Student: The target is a DUF5642 domain-containing protein from Streptomyces: MPATASGGRSLVDAVVFTPADWGRGFTARNPAESTPGTWAVLDGDCRWQRERLPAGVLAGLSRYSVRRDAGGAGSVTVTAVATVHASVTSADGQLVTTLEEVLRCPEQRPRDGELISGLTSTGTPFGAREQNYADDSVLEVGLYAERGGAAQPYRWMLARLGTVVVAVSVTGSKNHPQAELDQLGGNALARMLERVRQRLEAK

The starting nanobody is: QLQLVESGGGLVQAGGSLRLSCTASGSTNMAGWFRQGPGKEREFVAVILLDNGSAYYVDSVKGRFTISRDNAKNTLYLQMNSLKSEDTAVYYCAARAEEDGKIKGYWGKGTRVTVSS

Predicted starting complex, target first:
């Protein structure tokens, strides 16, 4: 388990999916990564803000990628996140907060001109398969829209292994079957969890 | 329209127990409890997921409170043990449920719990 901010930073840098990790055709968005030393917090008006990491959180990193499909087939937008906590209790608290956020805020605003709506939390991001990737996990489902745009399927998948929380989001277009988006997200989450496991077991 | 009706609030001495109920007029996808103490912001207490029965709690109530469901009665429970004065609040039931093909949020009107020292 990382015990320092430096150790935590090393872990998130190694674990969080890059565009190449997502597969052929994925490129970095602008910005490509979150601001160092910050994480996302949902405020009292159900708007997402970035705030400095609290004392119990050692490191956090988000990477943002997109695949723009040929012939006007739309885009697949993905985010990969890892957070390292000082304790299992703090890491578990992040999962609890995620559930609280959906129950309190069925509509959420990531940025001006963007809306996530119809949110609920349900089963596991790994489908019906008995998961051995994580100690606990949450799948959130809903809809995403930009101003003037059509609502698209939205998924937020989050899992804890020890003191580390990993998460992914996947948003597609009407041309992307939901099952393929769920598989993309679940595979990415599982692969990041395996990276976490390997680093936690090393030395 | 999904309706949520809380009951079971009242006056209890510190160290005592109460069980809150929330009866829904239909099935829910997830449901939970929030509370608002005097002069405080509404805060999360507990949530339970319909599909797998998993329950999650704010740290301050872990080990003391238990959330559960009776699916046949569409009723959510909060068993509150070892009550403390800081547990004094209006307790609100909240749920997410499907209505007309869409997932929507619903709130009850609240039930008051007063813990005397």

Tutor: Every structure and outcome here is a prediction, with nothing measured in a lab.

Student: Numbering sequentially along each chain, the first step is K102E in the binder. K102 has no stable contact with the target. What happens?

Tutor: It comes out ahead and becomes the parent sequence, the design that further replacements are made on and compared with. E102 makes no stable contact either, so the contacts don't explain the gain.

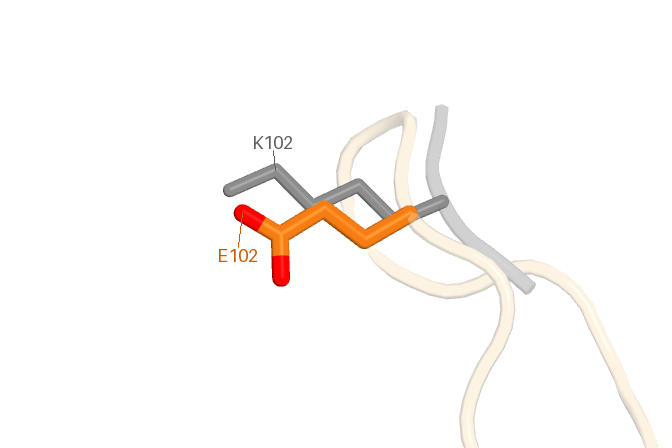
Binder replacement K102E, old side chain gray and new orange; target residues, blue in close-ups, are too distant to appear here. The close-ups each come from a single predicted structure, whose polar contacts are dashed; the text follows the consensus of the predictions, so the two can differ.

Student: What about D51L, Y56H, R96K and G105Y? D51 contacts target T122 and G123, and Y56 lies against V96 and L99 and hydrogen-bonds to D136. R96 contacts target L103 and P106 and bonds to the backbone of V102 and L119, while G105 grazes P106.

Tutor: The set is computed to be strongly unfavorable, and no reliable binding arrangement emerges. Disrupted hydrogen bonds may contribute, but no single replacement can be blamed.

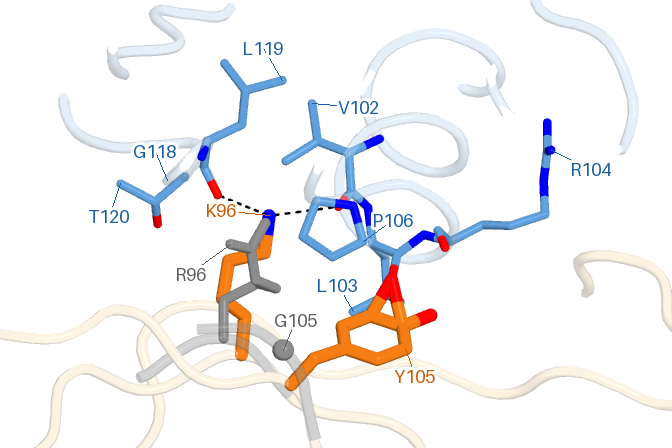
R96K and G105Y near target V102, L103, P106 and L119.

Student: And Y56S, A94L, I103S and G105V? On the target, Y56 meets V96, L99 and D136, A94 meets L103, I103 meets G118 and T120, and G105 brushes P106.

Tutor: This comes out far behind in the prediction. The binder shifts, and none of the new residues holds a contact. Its M30 also loses target T120 and S121, and its F34 loses L103.

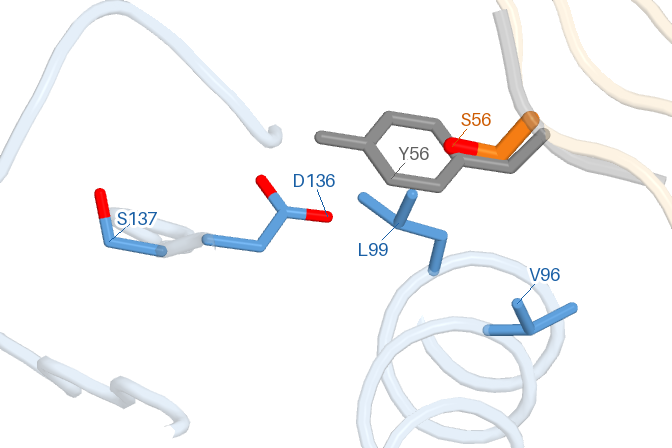
Y56S beside target V96, L99 and D136.

Student: The next step combines G32W, V47M, N52H and R96F. G32 grazes target L103, V47 rests on L99 and L103, N52 skims G123, and R96 bonds to the V102 and L119 backbone.

Tutor: Together they are computed to be very unfavorable, leaving the binder's placement uncertain. Extra bulk around target L103 may be responsible.

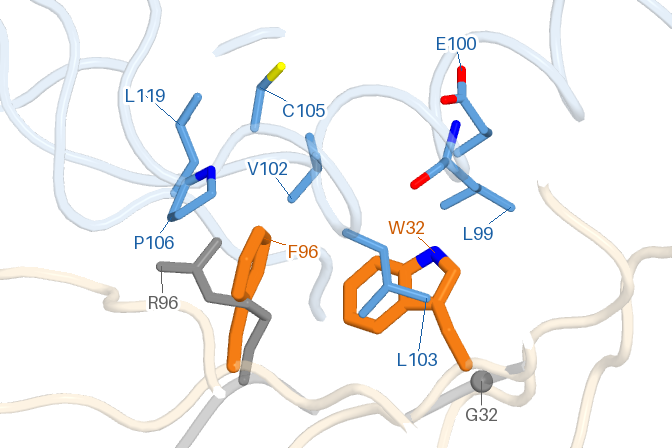
R96F and G32W overlaid on the parent's pose, near target V102, L103 and P106.

Student: What does Y56S do alone, given the tyrosine's contacts with target V96, L99 and D136?

Tutor: It falls far behind in the prediction, with no dependable pose. Serine keeps a hydroxyl, but probably can neither cover the two hydrophobic helix residues nor reach D136 on the strand.

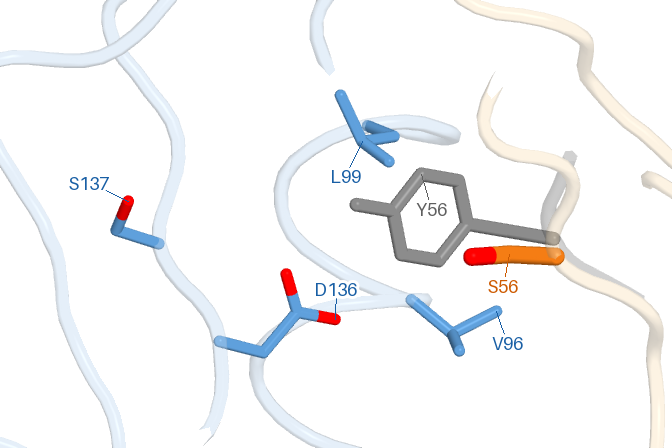
Y56S overlaid on the parent's pose, with target V96, L99 and D136.

Student: And Y56N, facing those same target residues?

Tutor: That too is computed to be strongly unfavorable. Asparagine still touches target V96 and L99 but loses D136, suggesting that tyrosine's ring and its long reach to a hydrogen-bond partner are valuable together.

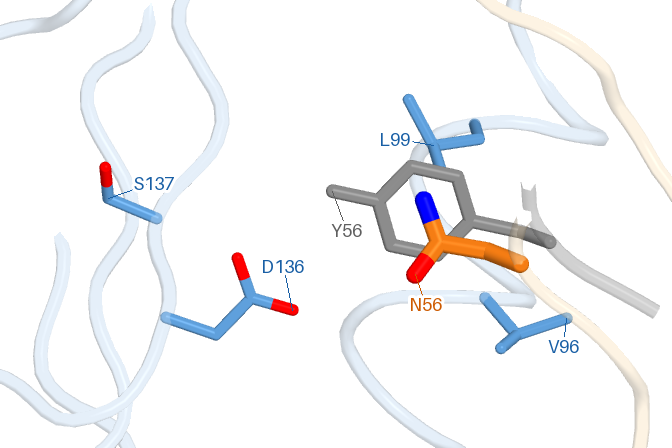
Y56N with target V96, L99 and D136.

Student: How does R96T fare? The arginine lies against target L103, P106 and L119 and bonds to the V102 and L119 backbone.

Tutor: It comes out ahead and joins K102E in the parent sequence. Threonine gives up those bonds but keeps target L103 and P106, and binder W107 now meets target R104. A shorter side chain may let the surfaces settle together more easily.

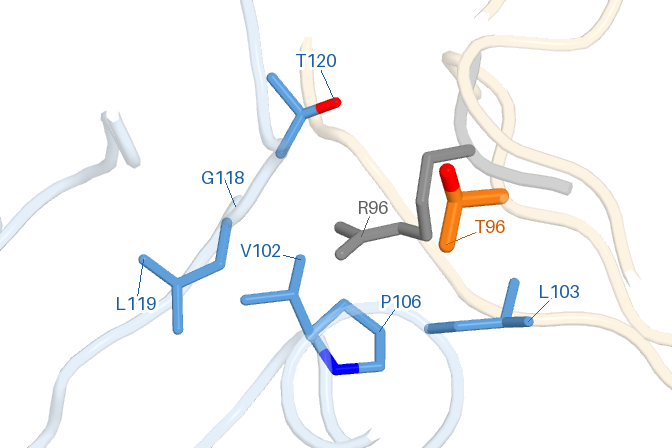
R96T among target V102, L103, P106 and L119.

Student: Now take N52D, T96R, E102K and I103P. N52 and E102 have no lasting contacts, T96 touches target L103 and P106, and I103 touches G118.

Tutor: The prediction puts this far behind. D52 grazes target G123, P103 keeps G118, and K102 stays free. R96 contacts target P106 and the L119 backbone, while binder W107 loses R104. Reversing both earlier gains probably hurts, though the other replacements may too.

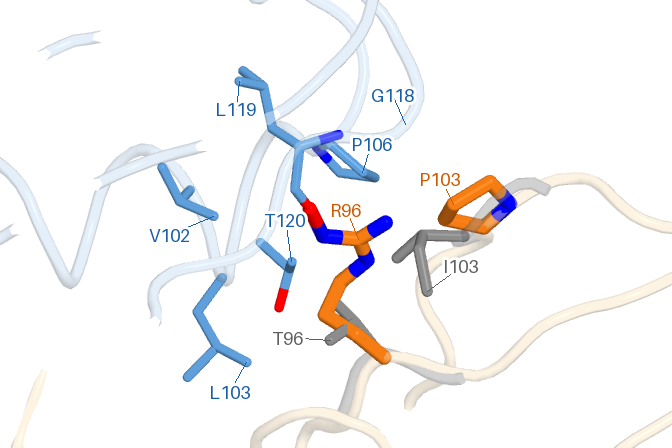
T96R and I103P near target P106, G118 and L119.

Student: What about S54K, where the serine has no regular partner on the target?

Tutor: It is computed to be about neutral and isn't kept. Lysine forms salt bridges with target E130 and D136, and binder T96 gains a hydrogen bond to T120. However, binder K62 loses its salt bridge to target D92, and Y56 loses target L95, so gains and losses may cancel.

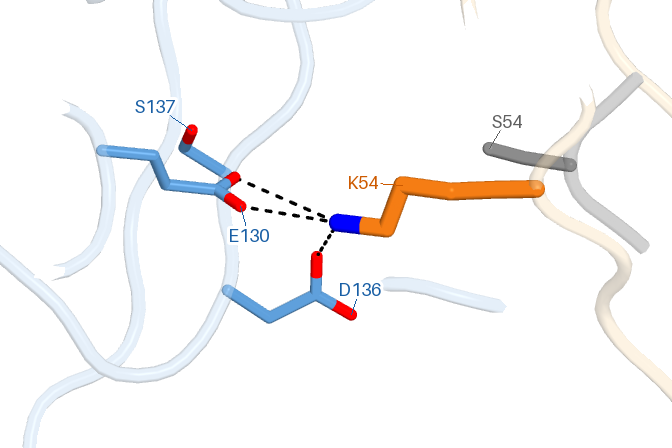
S54K with target E130, D136 and S137.

Student: And E99V? Binder E99 also lacks a stable contact.

Tutor: The prediction is roughly level, so the parent sequence stays. Valine finds no partner. Elsewhere, binder N29 and T96 pick up target T120 and L49 picks up S121, while W107 loses R104, with no evident net benefit.

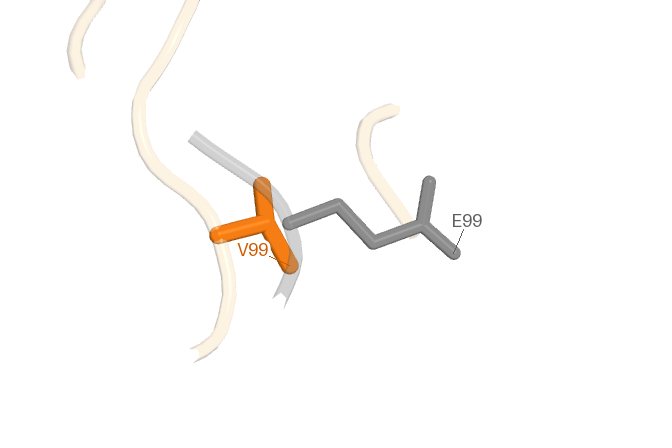
E99V, with no target residue near enough to draw.

Student: Suppose N29L, T96V, E99V and E102K come together. N29 brushes target T120, T96 rests on L103 and P106, and neither glutamate engages the target.

Tutor: They come out about even and aren't carried forward. L29 lies against target T120, V96 keeps L103 and P106, and L49 gains S121. Binder V99 and K102 remain free. Valine resembles threonine in shape, which may explain the preserved contacts.

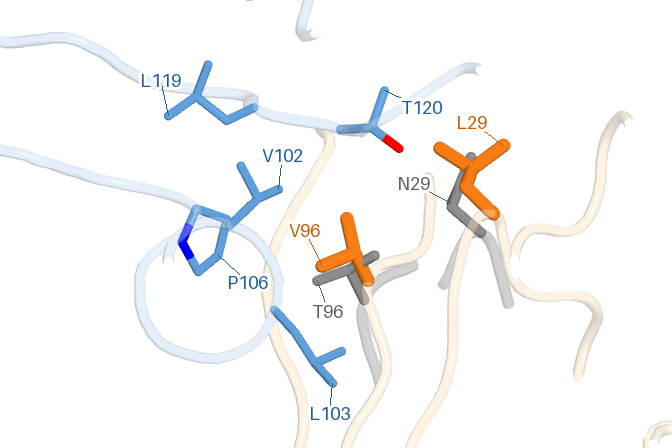
T96V and N29L near target L103, P106 and T120.

Student: What of G32K, where the glycine only just reaches target L103?

Tutor: It is computed to be highly unfavorable, and the binder has no convincing placement. Having no side chain, glycine probably leaves room for target L103 that lysine would fill.

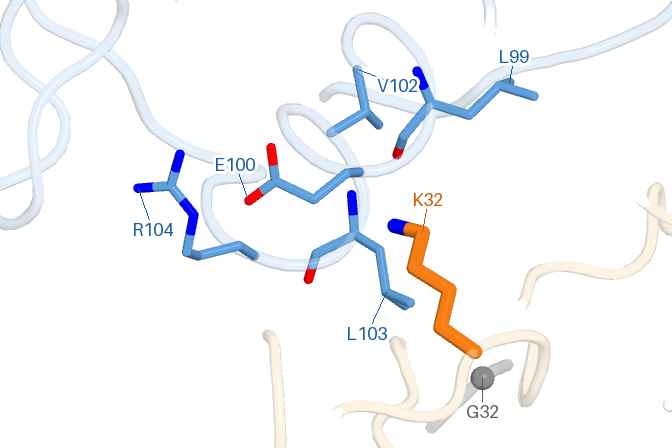
G32K overlaid on the parent's pose, near target L99, E100 and L103.

Student: How about M30Y, G32E, A95M and I103S? M30 covers target V102, L103, T120 and S121, G32 and A95 graze L103, and I103 meets G118.

Tutor: This step comes out far behind, and the binder sits differently. Y30 contacts target A5, G37, L53 and L58, E32 and M95 engage R52, and S103 meets P54 and A55. These new contacts probably reflect a spoiled fit at the original site.

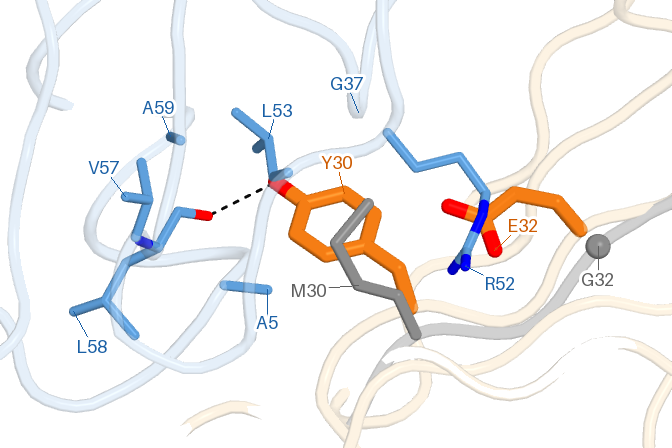
M30Y and G32E, with the old binder overlaid on the new pose, near target R52, L53 and L58.

Student: And L50M, N52H, S54K and E99V? None of the old residues holds a stable contact.

Tutor: The combination is computed to be favorable, and all four enter the parent sequence. K54 forms salt bridges with target E130 and D136, H52 skims G123 and T124, and M50 and V99 stay free. Binder N29 and T96 gain target T120, while Y56 loses L95, K62 loses D92 and T96 loses P106. S54K and E99V were each neutral alone, so the gain may come from the other two or from the combination.

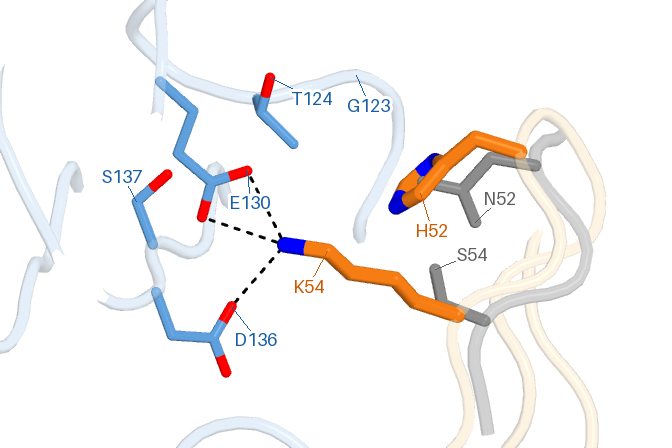
S54K and N52H near target G123, T124, E130 and D136.

Student: What does T96V do, now that the threonine hydrogen-bonds to target T120?

Tutor: The prediction hardly changes, and threonine stays. Valine rests against target L103, P106 and T120, while binder M30 loses L99. Nonpolar contact may make up for the missing bond.

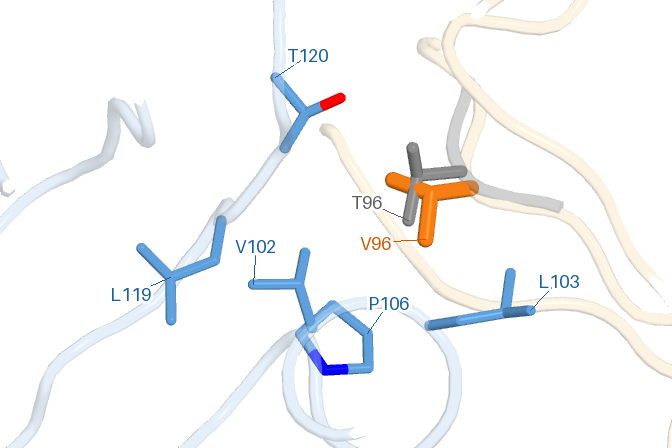
T96V with target L103, P106 and T120.

Student: And T96S, starting from that same bond to target T120?

Tutor: It comes out about level and isn't adopted. Serine's hydroxyl keeps the bond, though binder D51 loses its own to target T122. This position seems to accept several small side chains.

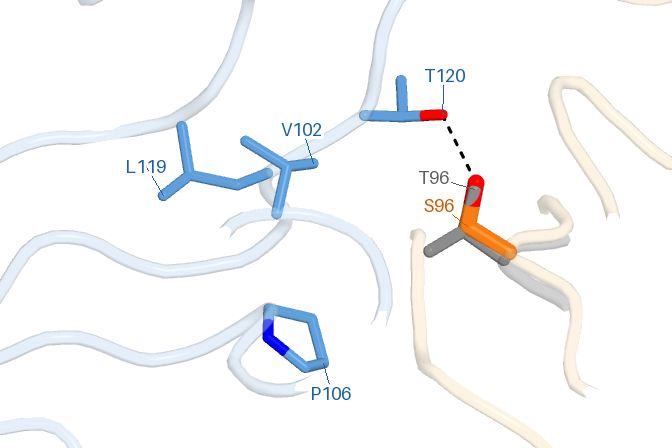
T96S with target P106, L119 and T120.

Student: What about N29W, G32L, D51L and Y56W? On the target, N29 touches T120, G32 grazes L103, D51 bonds to T122 and G123, and Y56 meets V96, L99 and D136.

Tutor: They are computed to be strongly unfavorable, without a trustworthy pose. Crowding and lost hydrogen bonds are plausible causes, but their effects can't be separated.

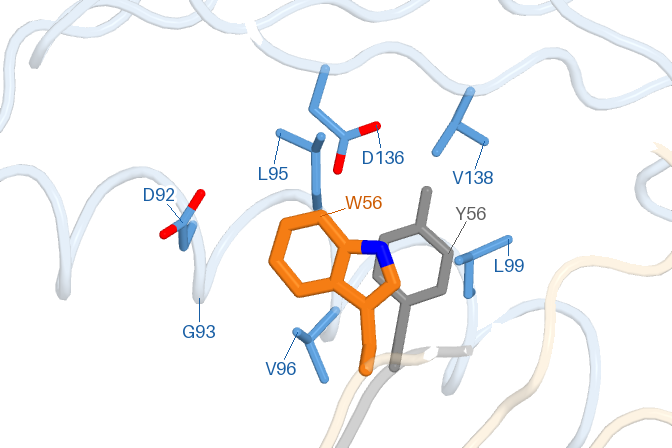
Y56W overlaid on the parent's pose, near target V96, L99 and D136.

Student: Which design is best overall?

Tutor: The one carrying L50M, N52H, S54K, R96T, E99V and K102E, which comes out far ahead of the start and has a confidently predicted interface: QLQLVESGGGLVQAGGSLRLSCTASGSTNMAGWFRQGPGKEREFVAVILMDHGKAYYVDSVKGRFTISRDNAKNTLYLQMNSLKSEDTAVYYCAATAEVDGEIKGYWGKGTRVTVSS

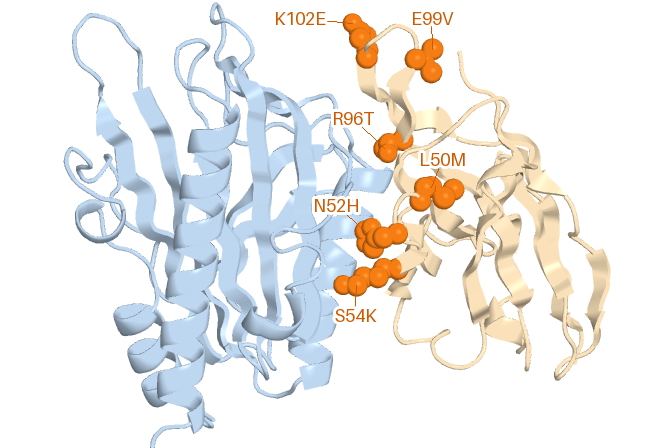
The final complex, target pale blue and binder pale orange, with side chains that differ from the start as orange spheres.

Student: So what does this target want from a binder?

Tutor: The predictions favor hydrophobic cover for the target's helical residues V96, L99, V102 and L103, supplied by binder M30, F34, F44, V47, Y56 and A94. Of these, only Y56 is replaced alone, and its tyrosine, which also bonds to target D136, does far better than serine or asparagine.

Along the target loop from G118 to G123, the favored design uses binder N29 and I103 for contact and D51 and T96 for hydrogen bonds. At binder position 96, threonine is preferred to arginine, and valine or serine does about as well. Binder K54 suits the acidic target pair E130 and D136, though it comes out ahead only alongside other replacements.

The predictions argue against shrinking binder Y56 or putting a large side chain at G32, and they show that an added contact need not improve a design.